A cysteine flanked by leucines, at the end of a helix, was the landmark of the site in this study, a surface that also bore several glutamates. The target was a FUR-family transcriptional regulator from Leucobacter, and the binder was a nanobody, numbered sequentially along its chain rather than by an antibody scheme. All structures and changes in binding were computed, not measured.

Target sequence: MAEGYGVPARRIREAGLRVTAARVRVWEALHATPHSSVSELALCLGASGPQASLQTLHNAVNDLTRAGLLRRVELPGSAVARYETRVGDAHHHLQCTRCGHVVDVDCAHVTGACLDGDIAGLGVVSSVEVVFRGLCAECAEELA

Starting nanobody: EVQLVESGGGLVQAGGSLRLSCVASGIRLRHRPLAWYRQPPGNERDWVATIREEMINSADSVKGRFTVSRDNAKNTLYLQMNSLEPEDTATYYCWDVRRDIWGQGTLVTVSS

Computed backbone of the complex, before any changes:
């Protein structure tokens, strides 16, 4: 049995996309370091390589997101989108105001009437996204 | 106020080694994309290496010779430079990618 392409390549093919080095490298990079922008990926994957042009990375990220293999994360006050490989669940995010770290917040830790999507007849809610702004655990400990 | 301060530059013979440091104040370096750049005399800044979490990438000209690391407890980014060549002579800068903040630079001179 030929196993020459690894788990990311199999997921990409099963999602209906042609497997390319750019798509595999982008998925692996975001898996290892989630919440990266395309610009950050370009730096981390080496702009010195011919496979890592900025346009190629944008296309790969867009294709993978459209195929459901990445989630696009938009944070308040940020001009650029970030991406992660954690898909298919209802997690949210904390943005640290001191160091800029973005932390996943599991849905079980989020409570409140505003989060159930009942807005008292004002409309029909199709999604709820929560972004906490504050201090990550490490920054909070340093200031305590 | 956020500041990055490089140090460890100096004069070294070809084939030698140097370790540069970039100490941050006002910001924590952990989890941040950070880079080293260098500016040879009379030339533009060139990318040397980038670190984000556990991902490290380097320019082809320095691969195998330069190593990037980060000490989160000391809030310091390092560049270990081995097998130095005269072409490595430059002012070296650390850069916080997200805030677009540069250090003042530290001069490395490699003599033949």
């Amino acid at each position: 049995m030929a196993e020459g392409y690894g788990v990311p390549a199999r997921r990409i093919r099963e999602a209906g996309l042609r497997v390319t080095a750019a798509r595999v490298r982008v998925w692996e990079a975001l898996h290892a370091t989630p919440h990266s922008s395309v610009s950050e990926l370009a730096l981390c994957l080496g702009a010195s390589g011919p496979q890592a042009s900025l346009q190629t990375l944008h296309n790969a990220v867009n294709d993978l997101t459209r195929a459901g293999l990445l989630r696009r994360v938009e944070l308040p006050g940020s001009a650029v989108a970030r991406y992660e490989t954690r898909v298919g669940d209802a997690h949210h995010h904390l943005q640290c105001t001191r160091c800029g770290h973005v932390v996943d917040v599991d849905c079980a830790h989020v409570t409140g009437a505003c989060l159930d999507g009942d807005i008292a007849g004002l409309g029909v809610v199709s999604s709820v996204e929560v972004v906490f702004r504050g201090l990550c655990a490490e920054c909070a400990e340093e200031l305590a | 106020e956020v500041q990055l301060v490089e140090s460890g530059g100096g004069l070294v013979q070809a084939g030698g080694s140097l370790r540069l440091s970039c100490v941050a104040s006002g910001i924590r370096l952990r989890h941040r994309p950070l880079a080293w750049y260098r500016q040879p005399p009379g030339n533009e800044r060139d990318w040397v290496a980038t670190i984000r979490e556990e991902m490290i990438n380097s320019a082809d000209s320095v691969k195998g010779r330069f190593t990037v690391s980060r000490d989160n407890a000391k809030n310091t980014l390092y560049l270990q430079m081995n097998s130095l060549e005269p072409e490595d002579t430059a002012t070296y800068y650390c850069w916080d990618v997200r805030r677009d903040i540069w250090g003042q630079g530290t001069l490395v001179t490699v003599s033949s």

The starting nanobody, which served as the first working design, could not be placed on the target with confidence.

## Trial 1: R30E

In silico, the R30E variant's affinity declined relative to the working design. The mutation reversed a charge in the binder's CDR1. Neither version had a reliable pose, so no particular contact could be blamed.

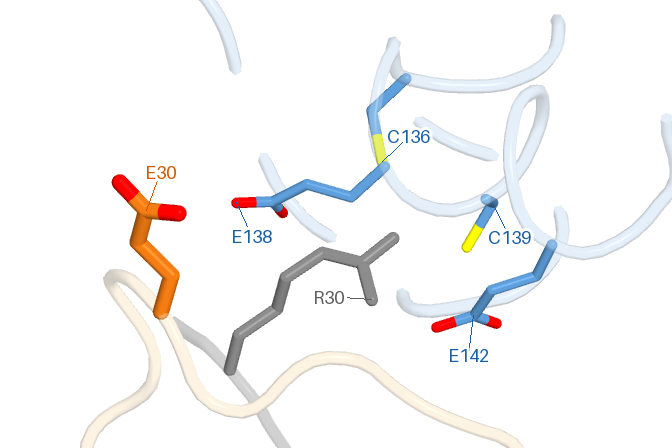
R30E near target Glu138 and Glu142, with the old side chain in gray, the new one in orange and target residues in blue. Each close-up shows one of several predicted models, with close polar atoms joined by dashes; the text follows the consensus of the predictions, so the two can differ.

## Trial 2: R30A

Following R30A, the binder was predicted to bind less tightly, and its position on the target remained uncertain. Since both removing and reversing the charge were unfavorable, Arg30 itself probably contributed something useful.

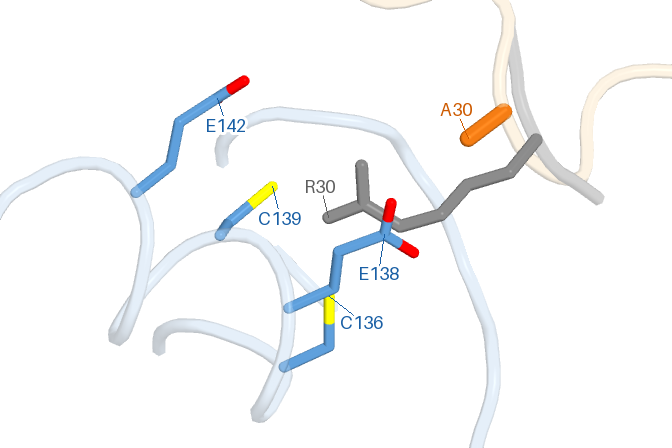
R30A with target Glu138, Cys139 and Glu142.

## Trial 3: R99L

For the binder carrying R99L, the modelled association was strongly favored, and this variant became the working design. A credible pose emerged, although the new leucine in CDR3 made no consistent contact with the target. The contacts therefore left the gain unexplained; dropping a positive charge beside binder Arg98 may have helped the loop settle.

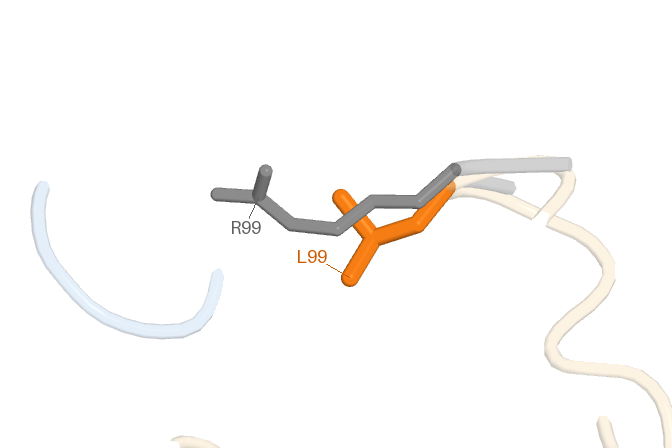
R99L, with no target residue close enough to be drawn.

## Trial 4: V97H and R98Y

With V97H and R98Y together, computed affinity fell far below that of the working design, and the pose became unreliable. In CDR3, Val97 had rested against target Leu43. Binder Arg98 had lain along target Glu40, forming a salt bridge with it, and had hydrogen-bonded to the backbone of target His35, despite the like charge of target Arg82 nearby. The pair made a hydrophobic contact more polar and removed a charge partner, so either mutation could have been responsible.

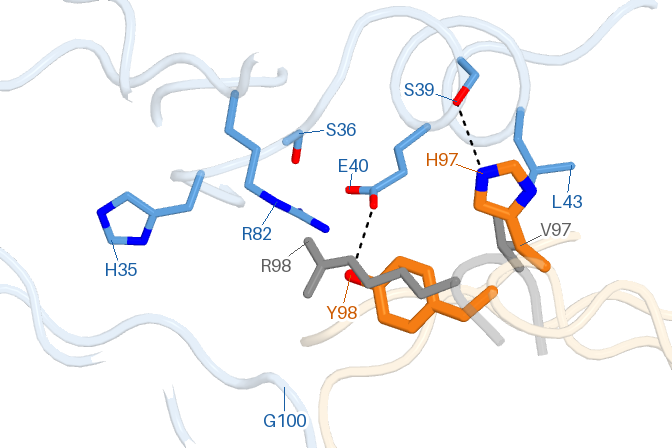
V97H and R98Y with target His35, Glu40, Leu43 and Arg82.

## Trial 5: N57F

After N57F, the binder was expected to bind far less tightly. Asn57, in CDR2, had sat against target Cys44 and hydrogen-bonded to its backbone and to target Ser48. Phenylalanine could make neither bond and needed much more room, and the variant had no dependable pose.

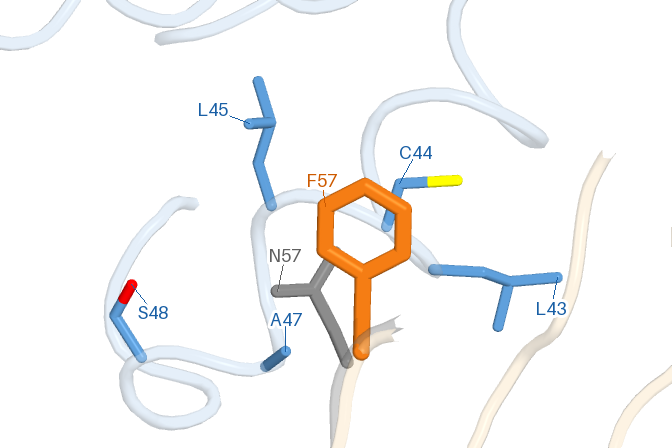
N57F with target Cys44, Leu45 and Ser48.

## Trial 6: R30H

For the R30H variant, the predicted association was strongly disfavored, and the binder lost its defined placement. In the working design, Arg30 had lain against target Glu138 and formed salt bridges with Glu138 and Glu142. Histidine is shorter and mostly uncharged at neutral pH. A need for a long, positive side chain at this acidic patch would also account for the earlier results with glutamate and alanine.

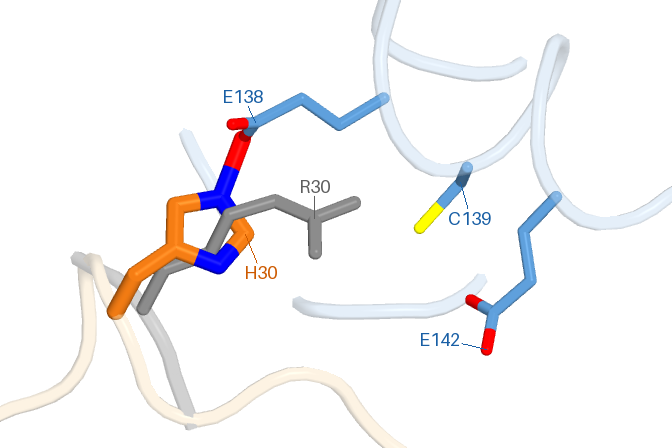
R30H with target Glu138, Cys139 and Glu142.

## Trial 7: R98D

In silico, the R98D variant's affinity dropped sharply, and no convincing pose remained. Aspartate might have suited the nearby target Arg82, but it put a negative charge where the binder's arginine had paired with target Glu40, and its side chain could not donate a hydrogen bond to the His35 backbone. Those interactions apparently outweighed any repulsion between the arginines.

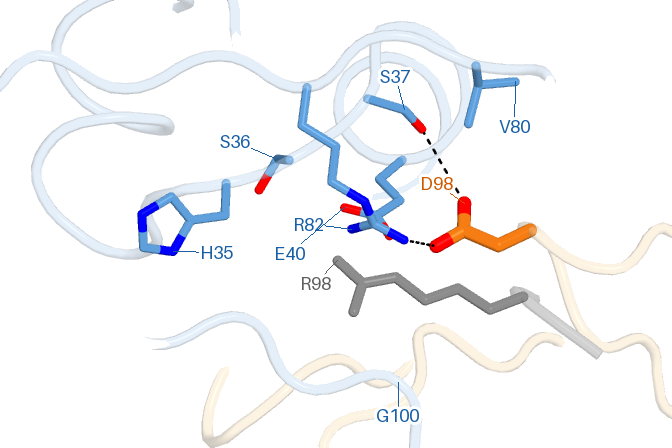
R98D with target His35, Glu40 and Arg82.

## Trial 8: R32G and R98K

Following R32G and R98K, the binder was predicted to bind much less tightly and could no longer be placed reliably. Arg32, in CDR1, had hydrogen-bonded to the backbone of target Cys99; glycine removed that side chain and may have loosened the loop. Lysine kept the charge at binder position 98 but lacked the broad guanidinium group suited to engaging target Glu40 and His35 at once. The cost of each mutation could not be separated.

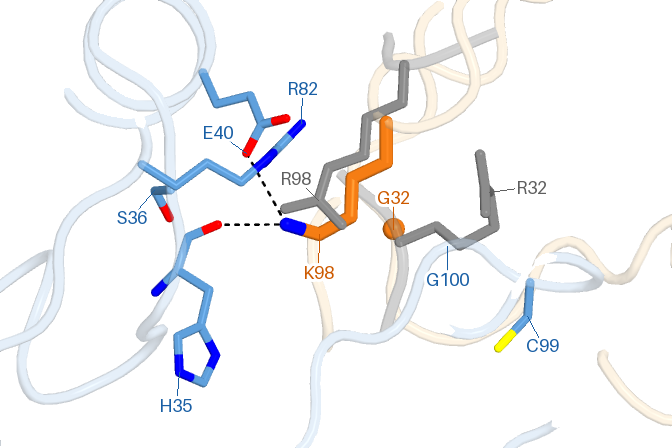
R32G and R98K with target His35, Glu40 and Cys99.

## Trial 9: N57M

For the binder carrying N57M, the computed association was far less favorable than for the working design. Flexible methionine, like rigid phenylalanine, left the pose in doubt. Both added bulk beside target Cys44 and both gave up the asparagine's hydrogen bonds, so either size or polarity might have mattered.

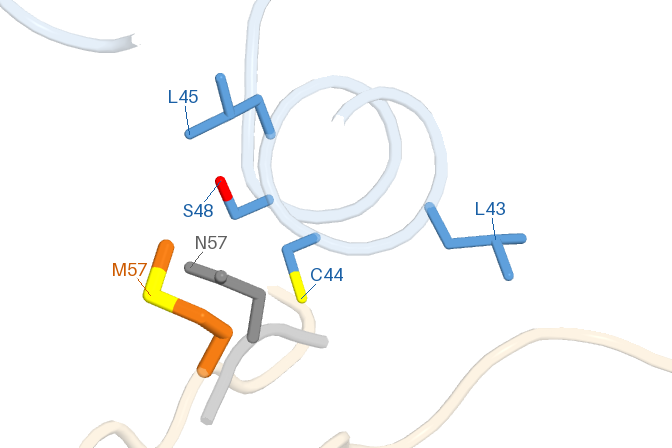
N57M with target Cys44, Leu45 and Ser48.

## Trial 10: N57A

In silico, the N57A variant's affinity improved, and it became the working design. Alanine gave up the hydrogen bonds to target Cys44 and Ser48, yet nestled against Cys44 and Leu45. Those bonds were evidently dispensable, which pointed to size as the likelier problem with phenylalanine and methionine.

Contacts also shifted in CDR1. The backbone of binder Gly26 hydrogen-bonded to target Arg98, Ile27 met target Cys99, and Arg28 moved from target Glu142 to Glu138. Meanwhile, binder Arg30 lost its salt bridge to Glu142, and His31 its hydrogen bond to Glu138.

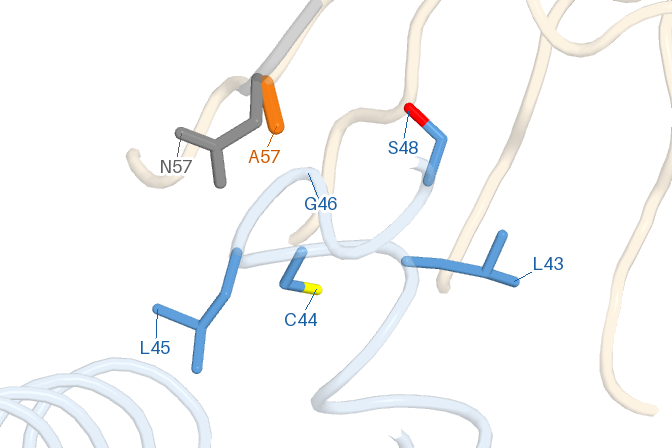
N57A with target Cys44, Leu45 and Ser48.

## Trial 11: M55I

Following M55I, the binder was expected to bind far less tightly than the working design. Met55, in CDR2, had stretched across target Ala29, Ala32, Thr33 and Cys44. Isoleucine kept the other contacts but no longer reached Ala29, suggesting that this largely nonpolar patch preferred a long, unbranched side chain. The CDR1 contacts gained with N57A also disappeared, and the return of the Arg30 salt bridge and His31 hydrogen bond did not compensate.

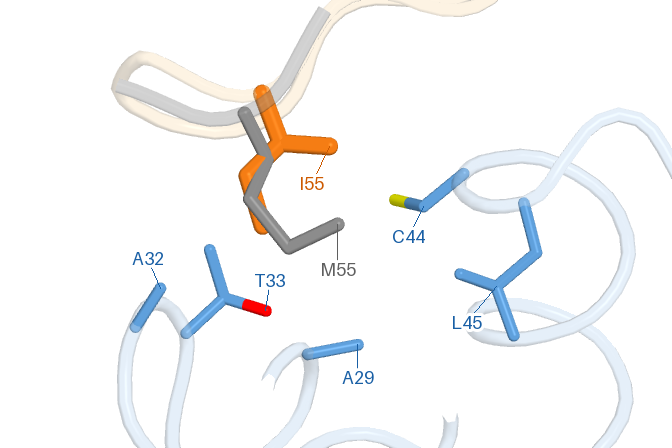
M55I with target Ala29, Ala32, Thr33 and Cys44.

## Trial 12: I27T and R32S

For the binder carrying I27T and R32S, the modelled association was strongly disfavored. Ile27 and Arg32 had both leaned on target Cys99, with the arginine also bonding to its backbone. Thr27 only grazed target Arg98, Cys99 and Glu142, while Ser32 merely brushed Cys99. Elsewhere, binder Met55 slipped off target Ala32, and binder Arg98 traded close packing with Glu40 for contact with target Gly100. The smaller side chains seemed to weaken the hold on the Cys99 loop, though their separate shares were unknown.

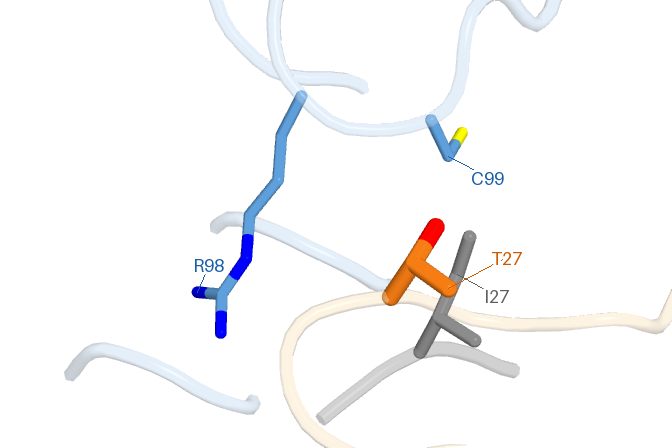
I27T with target Arg98 and Cys99.

## Trial 13: L99P

The computed affinity of the L99P variant declined steeply, and its pose was uncertain. Since N57A, binder Leu99 had been resting against target Cys99. Proline offered less reach and restricted the backbone, which may have distorted CDR3 right beside binder Arg98.

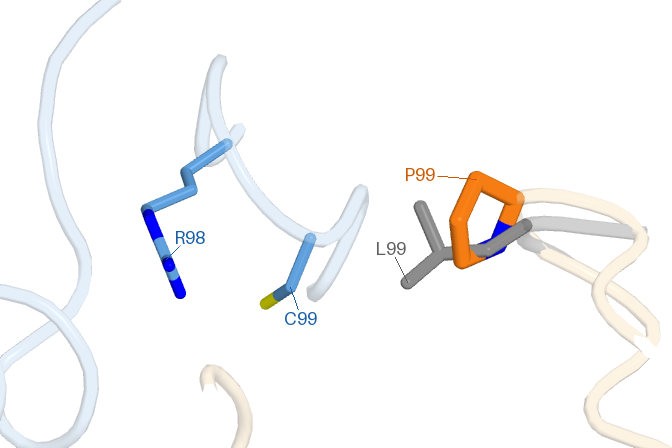
L99P, laid onto the earlier design's pose, with target Arg98 and Cys99.

## Trial 14: R28K and R52K

Following R28K and R52K, the binder was predicted to bind about as tightly as the working design, which was retained. Arg28 had lain against target Glu138, whereas Lys28 formed a salt bridge with Glu142. In CDR2, Lys52 preserved the arginine's contact with target Thr33, its hydrogen bonds to Ser36 and the Pro34 backbone, and its salt bridge to Glu40, losing only Cys44.

Binder His31 regained its bond to target Glu138, while Gly26 lost its bond to target Arg98, and Ile27 and Arg32 stopped packing against target Cys99. With both charges conserved, gains and losses apparently balanced.

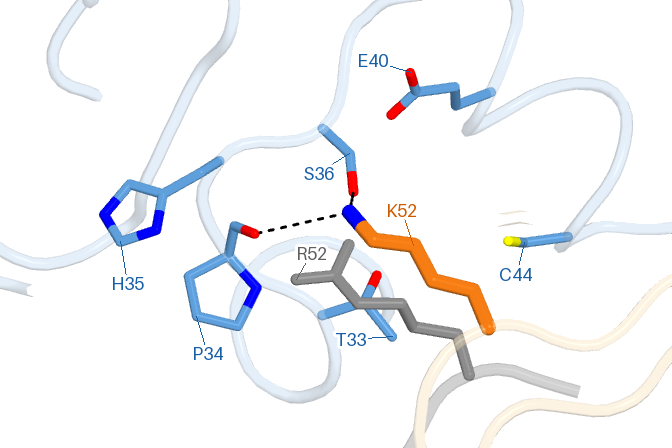
R52K with target Thr33, Pro34, Ser36, Glu40 and Cys44.

## Trial 15: A57L

For the A57L variant, the predicted association was heavily disfavored, with no trustworthy pose. Alanine had fitted against target Cys44 and Leu45, and leucine was equally nonpolar but much larger. Together with the phenylalanine and methionine results, this suggested a tight limit on space.

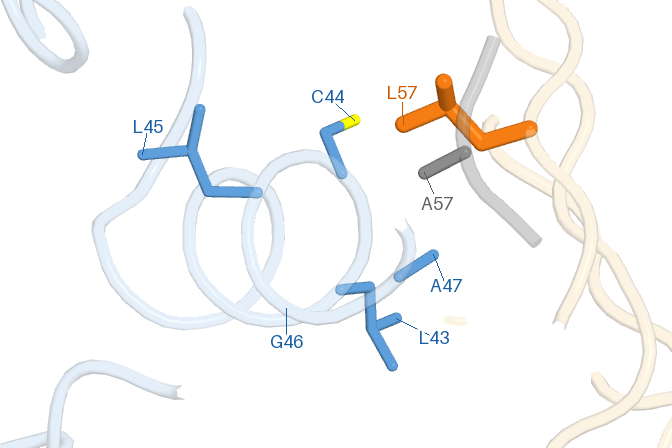
A57L with target Leu43, Cys44 and Leu45.

## Trial 16: R98Y

In silico, R98Y lowered affinity greatly relative to the working design and left the binder without a settled position. Binder Arg98 had been touching target Glu40 and Arg82, while keeping its salt bridge to Glu40 and its hydrogen bond to the His35 backbone. Neutral tyrosine could not replace the salt bridge. This mutation alone might thus have explained the loss in trial 4, leaving the effect of V97H unknown.

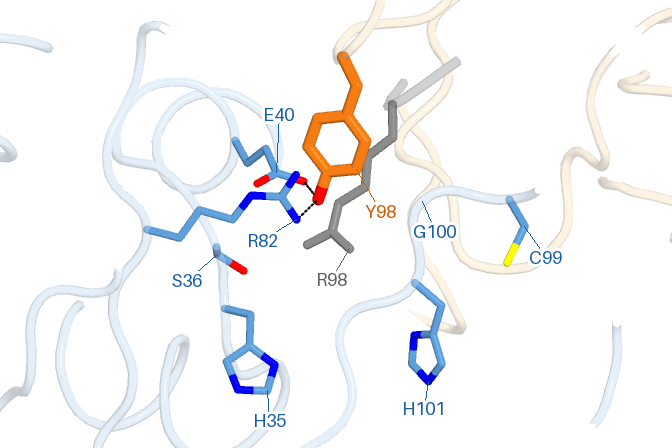
R98Y with target His35, Glu40 and Arg82.

## Trial 17: I27T and R52H

Following I27T and R52H, the binder was predicted to bind more tightly, and both mutations entered the working design. Thr27 gave up the isoleucine's contact with target Cys99 and found no lasting partner. His52 stayed against target Thr33 and Cys44 but lost the arginine's bonds to Pro34, Ser36 and Glu40. Binder Arg30 regained its salt bridge to target Glu142, and His31 its hydrogen bond to Glu138. Gly26 lost its bond to target Arg98, Arg28 left Glu138, and Arg32 no longer packed against Cys99.

The contacts did not clearly explain the gain, and neither mutation could be credited alone. Because I27T was tolerated here, R32S became the likelier cause of the loss in trial 12.

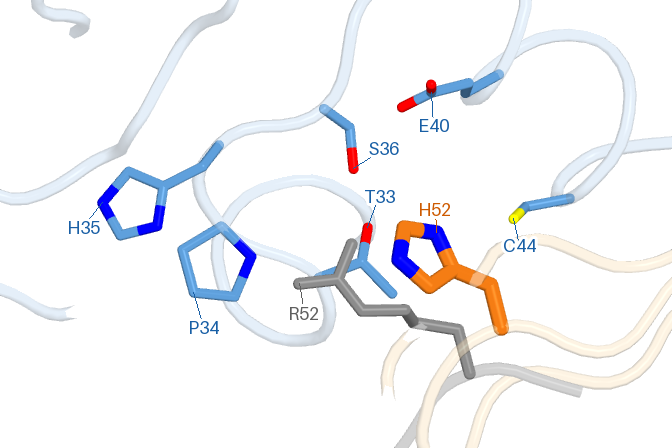
R52H with target Thr33, Pro34, Ser36, Glu40 and Cys44.

## The final design

The best design overall carried I27T, R52H, N57A and R99L. It was predicted to bind far better than the starting nanobody, with moderate confidence in the modelled interface.

Final sequence: EVQLVESGGGLVQAGGSLRLSCVASGTRLRHRPLAWYRQPPGNERDWVATIHEEMIASADSVKGRFTVSRDNAKNTLYLQMNSLEPEDTATYYCWDVRLDIWGQGTLVTVSS

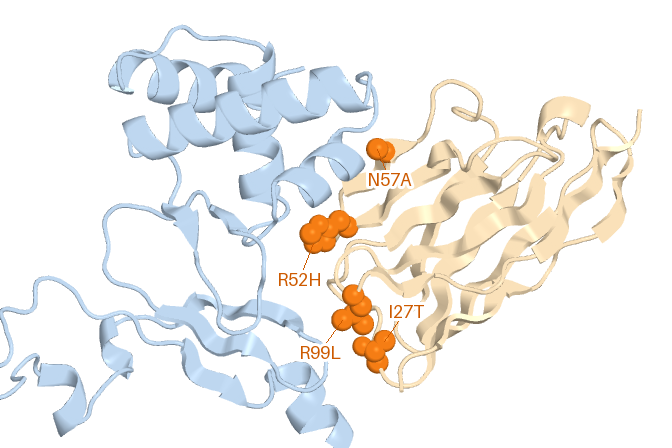
The final complex, with the target in pale blue, the binder in pale orange and the side chains that differ from the start as orange spheres.

## What the target wanted

Around target Cys44, the predictions favored a close, largely nonpolar fit. Binder position 57 did best with alanine, while phenylalanine, methionine and leucine were side chains to avoid. Position 55 preferred methionine, which reached target Ala29, to branched isoleucine. Position 52 could cover target Thr33 and Cys44 with histidine and did not appear to need a salt bridge. Binder Thr50, Trp95 and Val97 met target Leu43, although none was tested alone.

At the target's glutamates, the predictions favored arginine: binder Arg98 facing Glu40, and Arg30 facing Glu138 and Glu142, supported by Arg28 and His31. Acidic or neutral replacements at positions 30 and 98 fared poorly in every case tried.

Beside target Cys99, the predictions favored keeping binder Arg32 and its hydrogen bond to the target backbone, though it was only ever changed alongside another residue. At binder position 99, they favored leucine over both arginine and proline, perhaps more for the shape of CDR3 than for any direct contact.